A threonine at the end of a helix lies at the heart of this site on phosphoribosyl-AMP cyclohydrolase, an enzyme of histidine biosynthesis. The binder is a helical miniprotein of 93 residues.

Target sequence: MGIKDIDIKENFGKIVQNMDLKFRKIDDKELLIAIAIDKYKNVLMTAFMDKESLKMTLKTGLMHYFSTSRNKIWMKGEESKNVQKVLEVFKDCDGDALLFIVEQTGWACHEGYMSCFHNKVDLNTGNSTVIGDKLD

Starting binder: NEKEDERKVKELIKLFADPNDERAQLAARLAKEAFDLGILSDRQKMVFAIYADMLKEDKKNDPEKYKKDSEQLSLRALYIIRDAVKEAEAARQ

Predicted starting complex, target first:
């Protein structure tokens, strides 16, 4: 059997349909909020997903997101190799956000912090201070 | 980089061929064909390279996880190869 004869039925369209999601329209794109946490419940990052990035995430087991600024799908870690392996996914009550439990290789933030949420905001002033250590 | 990813794709092909599992053996053969035909995109090669790293780590540390992940990742590889074929056929039109 050659590569043209692959008879493995793809049902990722059906899987996404069954998730019953409410994509929101943002700049003529239908997007969800994706939240990535580790197995210890530490929040690592948030970004948008469109239908295609969600399908690629399910298909590959690796987190894919949609960049509104670059108007394209991207795989987390495609440059840095700091990939996010999907362990579990939860849908929020409204179906317009997904929470992924991931196994994070290295650090999630391109600035070298485990989490993109390393800037603590002072509620009285609005000023930010960095918390946590750079991992490299 | 692309050369490192291509090396790891070859490693993945060998890793899929290792266990006595029909789907993994099929994935090994078809991944080799797709690689030789040059139809895997840069993203598809990168994903296969990551799978190689995962299975290499599993094989070293956890034989039961290696067997389970080989079965799961070989299925995912087959979906990716089918996508590569569809993309190559679309580009020819």
């Amino acid at each position: 059997m050659g590569i043209k004869d692959i008879d493995i039925k793809e049902n990722f369209g059906k899987i996404v349909q069954n998730m019953d999601l409410k994509f929101r329209k943002i700049d003529d794109k239908e997007l969800l909020i994706a939240i990535a946490i580790d197995k210890y419940k530490n929040v690592l990052m948030t970004a948008f997903m469109d239908k295609e990035s969600l399908k690629m995430t399910l298909k590959t087991g690796l987190m894919h997101y949609f960049s509104t600024s670059r108007n394209k799908i991207w795989m987390k870690g495609e440059e840095s190799k700091n990939v996010q392996k999907v362990l579990e996914v939860f849908k929020d009550c409204d179906g317009d956000a997904l929470l992924f439990i991931v196994e994070q290789t290295g650090w999630a933030c391109h600035e070298g912090y485990m989490s993109c949420f390393h800037n603590k905001v002072d509620l009285n002033t609005g000023n930010s201070t960095v918390i946590g250590d750079k991992l490299d | 980089n692309e050369k490192e990813d291509e090396r790891k794709v070859k490693e993945l092909i060998k890793l899929f061929a290792d266990p006595n599992d029909e789907r993994a053996q099929l994935a090994a053969r078809l991944a080799k064909e797709a690689f030789d035909l040059g139809i895997l995109s840069d993203r598809q090669k990168m994903v296969f390279a990551i799978y190689a790293d995962m299975l290499k780590e599993d094989k070293k540390n956890d034989p039961e996880k290696y067997k389970k992940d080989s079965e799961q990742l070989s299925l995912r590889a087959l979906y990716i190869i089918r996508d590569a074929v569809k993309e190559a056929e679309a580009a020819r039109q």

Binder helices 3 and 4 meet over that threonine, Thr60, while helices 2 and 4 cover the target's N-terminal stretch. All structures and effects here come from comparing computed models of the complex, and none is measured. Each mutant carries one swap and is judged against the incumbent, the best design so far.

## Tyr51 to Val

Tyr51, on binder helix 3, hydrogen bonds to the backbone of target Thr60. Swapping it for valine gives a predicted loss. Valine makes no lasting contact with the target, probably because its short, branched side chain cannot span the gap that the tyrosine ring crosses.

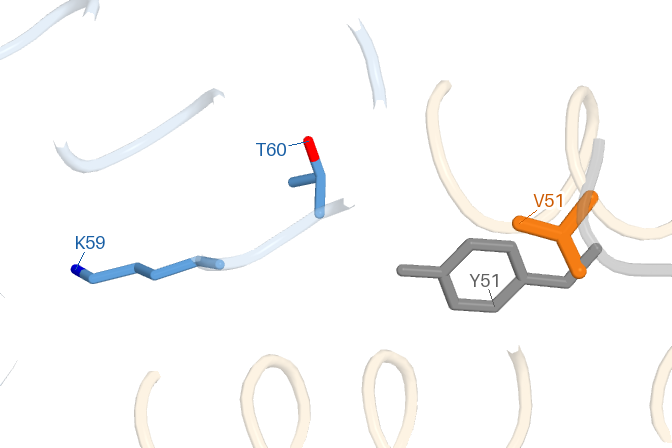
Tyr51 to Val beside target Lys59 and Thr60, with the old side chain gray, the new one orange and target residues blue. The close-ups each come from a single predicted structure, whose polar contacts are dashed; the text counts only contacts that most of the models share.

## Ile81 to Ser

This swap puts serine on binder helix 4, where Ile81 rests against target Ile3 and Ile6. It is predicted to be harmless, though no improvement, so isoleucine stays. Serine only grazes Ile3, and contact with target Gly2 passes from binder Leu30 to Glu33. Other nonpolar side chains may cover this patch well enough.

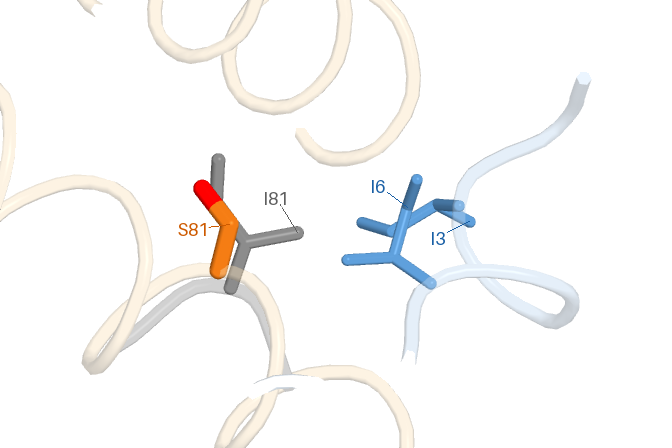
Ile81 to Ser, with target Ile3 and Ile6.

## Val85 to Leu

One turn along helix 4, binder Val85 also touches target Ile3. With leucine in its place, predicted binding is about the same and the incumbent stands. Despite its extra carbon, leucine only brushes Ile3, which suggests that close packing here matters little.

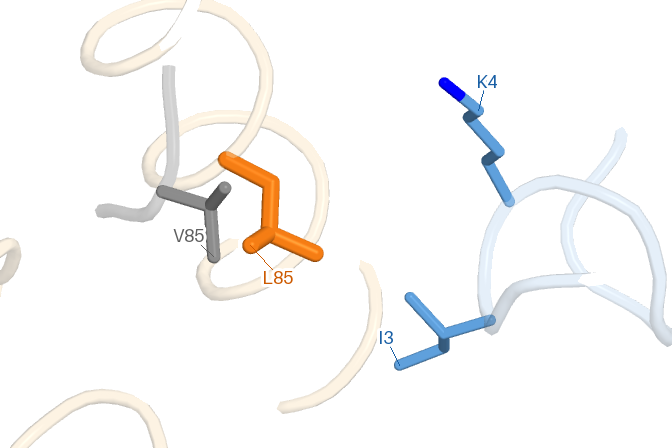
Val85 to Leu, with target Ile3 and Lys4.

## Arg29 to Leu

Arg29, on binder helix 2, donates a hydrogen bond to the backbone of target Met1. The calculation is indifferent to a swap to leucine, which is not kept. The bond disappears, leaving faint contact with Met1. A bond to a chain end, often mobile and well solvated, may be worth little.

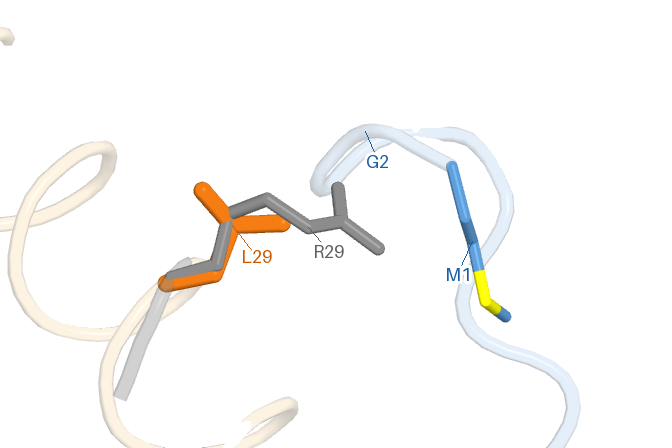
Arg29 to Leu, with target Met1 and Gly2.

## Arg76 to Asn

On binder helix 4, Arg76 lies against target Thr60. The asparagine mutant is a better predicted binder and becomes the incumbent. Asn76 keeps the Thr60 contact and adds a hydrogen bond to the backbone of target Lys59. Carbonyls near the end of a helix often lack partners, and a short amide can plausibly supply one with less loss of freedom than a long arginine.

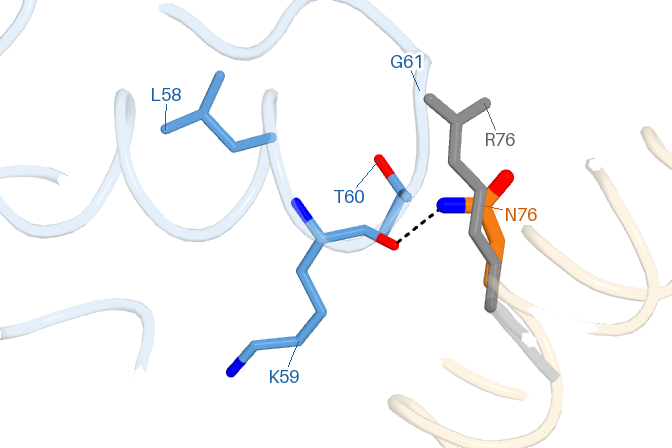
Arg76 to Asn, with target Leu58, Lys59, Thr60 and Gly61.

## Tyr51 to Ser

In the new incumbent, binder Tyr51 leans on target Leu62 as well as bonding to the Thr60 backbone. Serine here is predicted to destabilize the complex greatly. It has no stable target contact; meanwhile binder Asn76 moves its bond from Lys59 to Thr60, and binder Leu37 meets target Ile3. A hydroxyl seems to be of little use without the ring that carries it to the target.

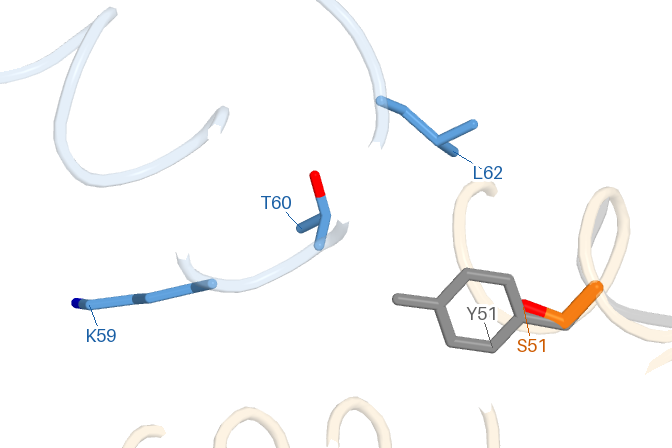
Tyr51 to Ser, with target Lys59, Thr60 and Leu62.

## Ala34 to Val

Ala34, on binder helix 2, only just reaches target Ile3. Enlarging it to valine is disfavored by the calculation. Valine does pack against Ile3, but binder Ile81 loses its own contact with that residue, and binder Leu30 leaves target Gly2. The added bulk appears to displace neighbors that already fit.

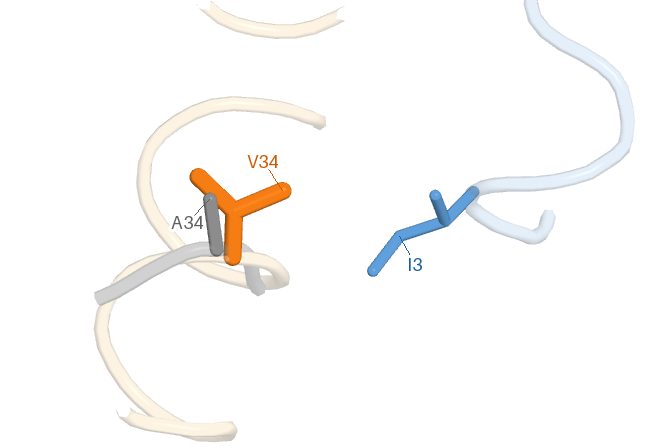
Ala34 to Val, with target Ile3.

## Glu33 to Thr

In the incumbent, Glu33 of binder helix 2 lies along target Ile3 and hydrogen bonds to its backbone. A swap to threonine brings a large predicted loss. Threonine scarcely reaches Ile3, and binder Leu30 loses target Gly2, although Asn76 gains a bond to the target backbone at Thr60. The shorter side chain probably cannot hold the target's N-terminus as the carboxylate does.

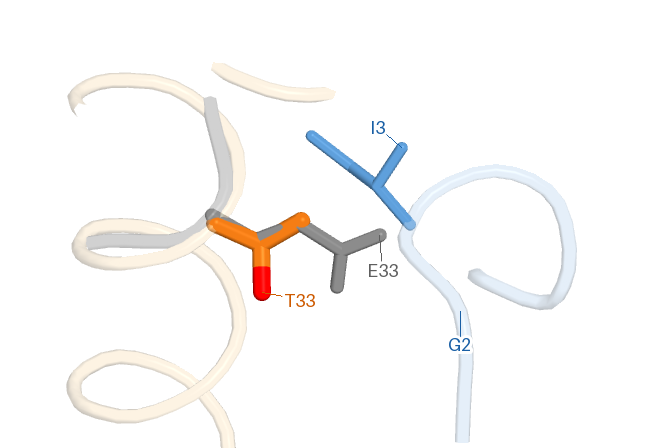
Glu33 to Thr, with target Gly2 and Ile3.

## Arg43 to Leu

In the starting design, Arg43 of binder helix 3 bonds to the backbone of target Ile73 and pairs with Glu78, but in the incumbent it merely skims target Met56, His64 and Ile73. Leucine here is predicted to be harmful. It settles on target Met75, while binder Tyr51 loses target Leu62, binder Leu30 loses target Gly2, and the Asn76 bond shifts to Thr60. The new nonpolar contact apparently fails to repay the packing lost elsewhere.

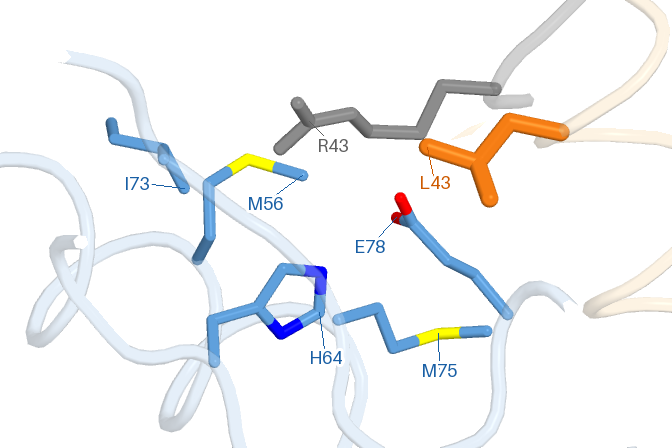
Arg43 to Leu, with target Met56, His64, Ile73, Met75 and Glu78.

## Tyr51 to Arg

Arginine now replaces binder Tyr51, offering a long polar side chain where the ring meets target Leu62 and the hydroxyl bonds to Thr60. This mutant is a far poorer predicted binder. Arginine reproduces both interactions, and only the packing of binder Ile50 on target Met75 is lost, so the contacts hardly explain the size of the drop. Together with valine and serine, the result suggests a need for a rigid, uncharged ring as well as reach.

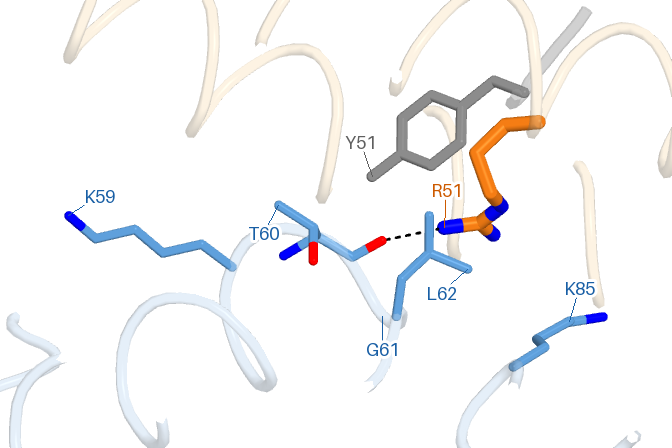
Tyr51 to Arg, with target Lys59, Thr60, Gly61, Leu62 and Lys85.

## Met46 to Val

Met46, on binder helix 3, sits against target Met75 and Glu78. The swap to valine is predicted to be neutral and is not carried forward. Valine retains Glu78, binder Val47 picks up Met75, and the Asn76 bond moves to Thr60. The neighboring valine may make up for the shorter side chain.

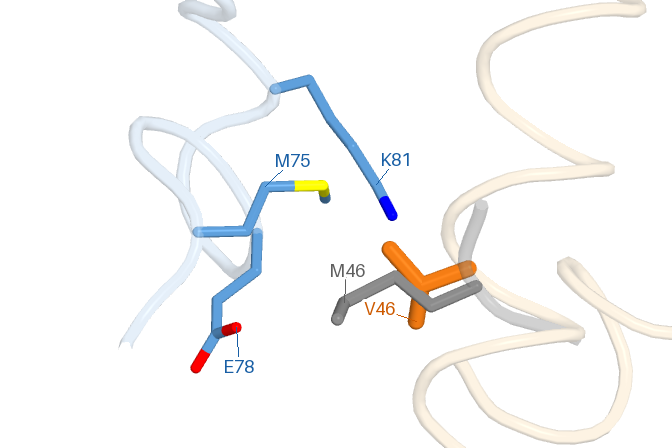
Met46 to Val, with target Met75, Glu78 and Lys81.

## Tyr79 to Met

Tyr79, on binder helix 4, nestles among target Ile8, Glu10, Phe12 and Lys59. Replacing it with methionine is predicted to destabilize the complex. Methionine loses Lys59 but keeps the others, and binder Asn76 trades its packing on Thr60 for a backbone hydrogen bond. The broad ring likely bridges the target's N-terminal stretch and the Lys59 helix better than a thin, flexible chain can.

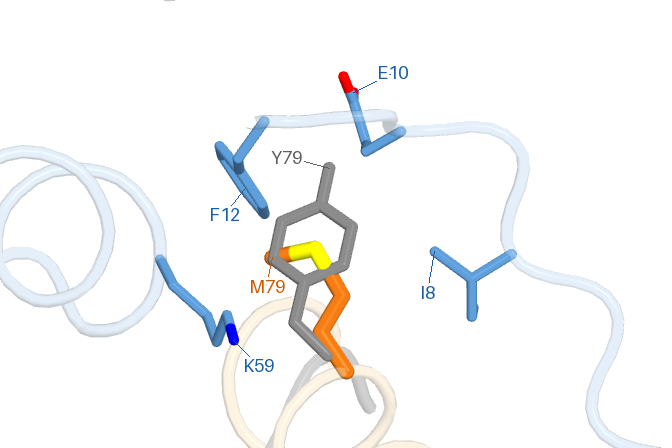
Tyr79 to Met, with target Ile8, Glu10, Phe12 and Lys59.

## Arg43 to Tyr

Tyrosine takes the place of binder Arg43, which is in glancing contact with target Met56, His64 and Ile73. The result is a predicted gain, and this mutant, still carrying Asn76, becomes the incumbent. Tyr43 packs against Met56 and hydrogen bonds to His64. A ring tipped with a hydroxyl seems to suit this partly nonpolar, partly polar surface, whereas leucine has no group to form such a bond.

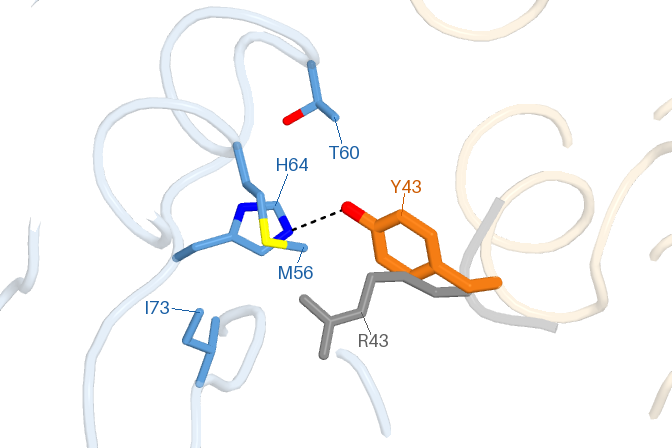
Arg43 to Tyr, with target Met56, Thr60, His64 and Ile73.

## Met54 to Gln

Met54, on binder helix 3, lies across target Leu62 and Lys85. Glutamine, similar in length but polar, is disfavored by the calculation. It keeps only a trace of contact with Lys85, and binder Arg82 loses its bond to the backbone of target Glu10. An amide is probably a poor match for leucine and the hydrocarbon stem of lysine.

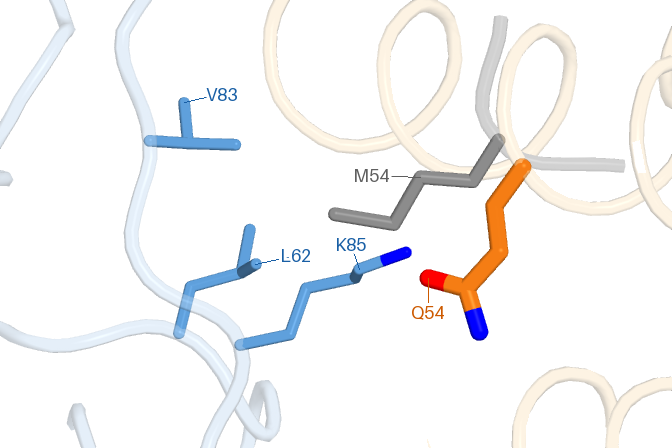
Met54 to Gln, with target Leu62, Val83 and Lys85.

## Glu33 to Leu

Leucine replaces binder Glu33, which both packs against target Ile3 and bonds to its backbone. The swap is predicted to be very harmful. Leucine preserves the packing but cannot form the bond, and the removal of a like-charge approach between binder Lys65 and target Lys85 does not compensate. Since threonine also forfeits it, the backbone bond is the likeliest source of glutamate's value.

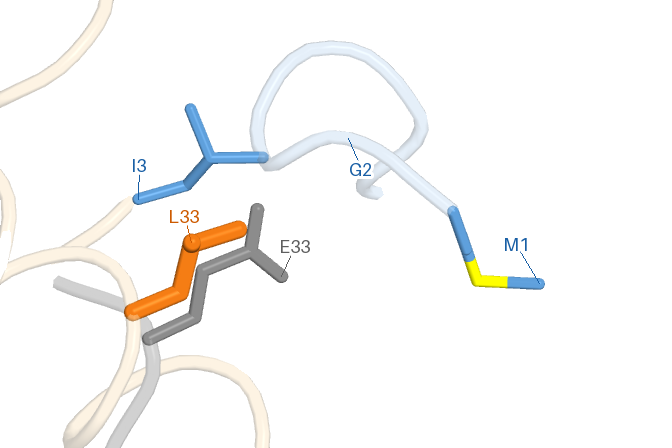
Glu33 to Leu, with target Met1, Gly2 and Ile3.

## Asp21 to Asn

Asp21 sits in a binder loop with no persistent target contact. Swapping it for asparagine leaves predicted binding essentially unchanged, and the incumbent is retained. Asparagine likewise stays clear of the target, so the charge here is presumably too remote to matter.

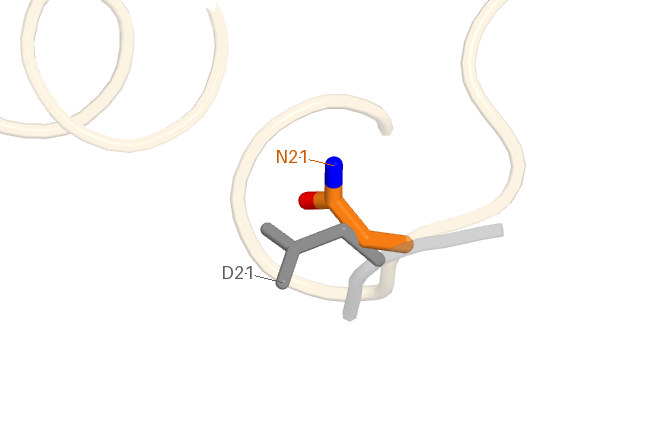
Asp21 to Asn, with no target residue near enough to be drawn.

## What the target wants

The best design combines Arg76 to Asn with Arg43 to Tyr. It is a far better predicted binder than the start, and its interface is modelled with confidence.

Final binder: NEKEDERKVKELIKLFADPNDERAQLAARLAKEAFDLGILSDYQKMVFAIYADMLKEDKKNDPEKYKKDSEQLSLNALYIIRDAVKEAEAARQ

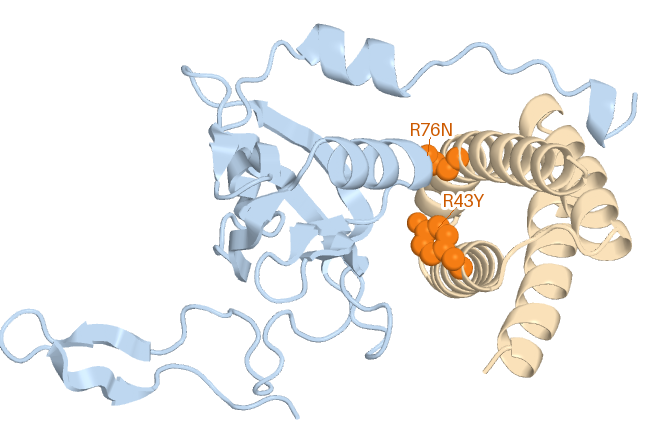
The final complex, with the target pale blue, the binder pale orange and the changed side chains, Tyr43 and Asn76, as orange spheres.

The predictions favor a binder that pairs close packing with hydrogen bonds to the target's backbone. Around target Lys59 and Thr60, they prefer tyrosine at binder position 51, a short amide at 76 and an aromatic ring at 79. At the target's N-terminus they prefer glutamate at binder position 33, bonded to the backbone of Ile3. On binder helix 3, tyrosine at 43 serves target Met56 and His64 together, and a nonpolar methionine at 54 covers target Leu62 and Lys85.

The largest predicted losses come from serine or arginine at binder position 51 and from threonine or leucine at 33. The calculation also disfavors valine at 51, added bulk at 34, leucine at 43, a polar amide at 54 and methionine at 79. Positions 21, 29, 46, 81 and 85 each tolerate the one swap tried, making them the likeliest places to vary the binder at little predicted cost.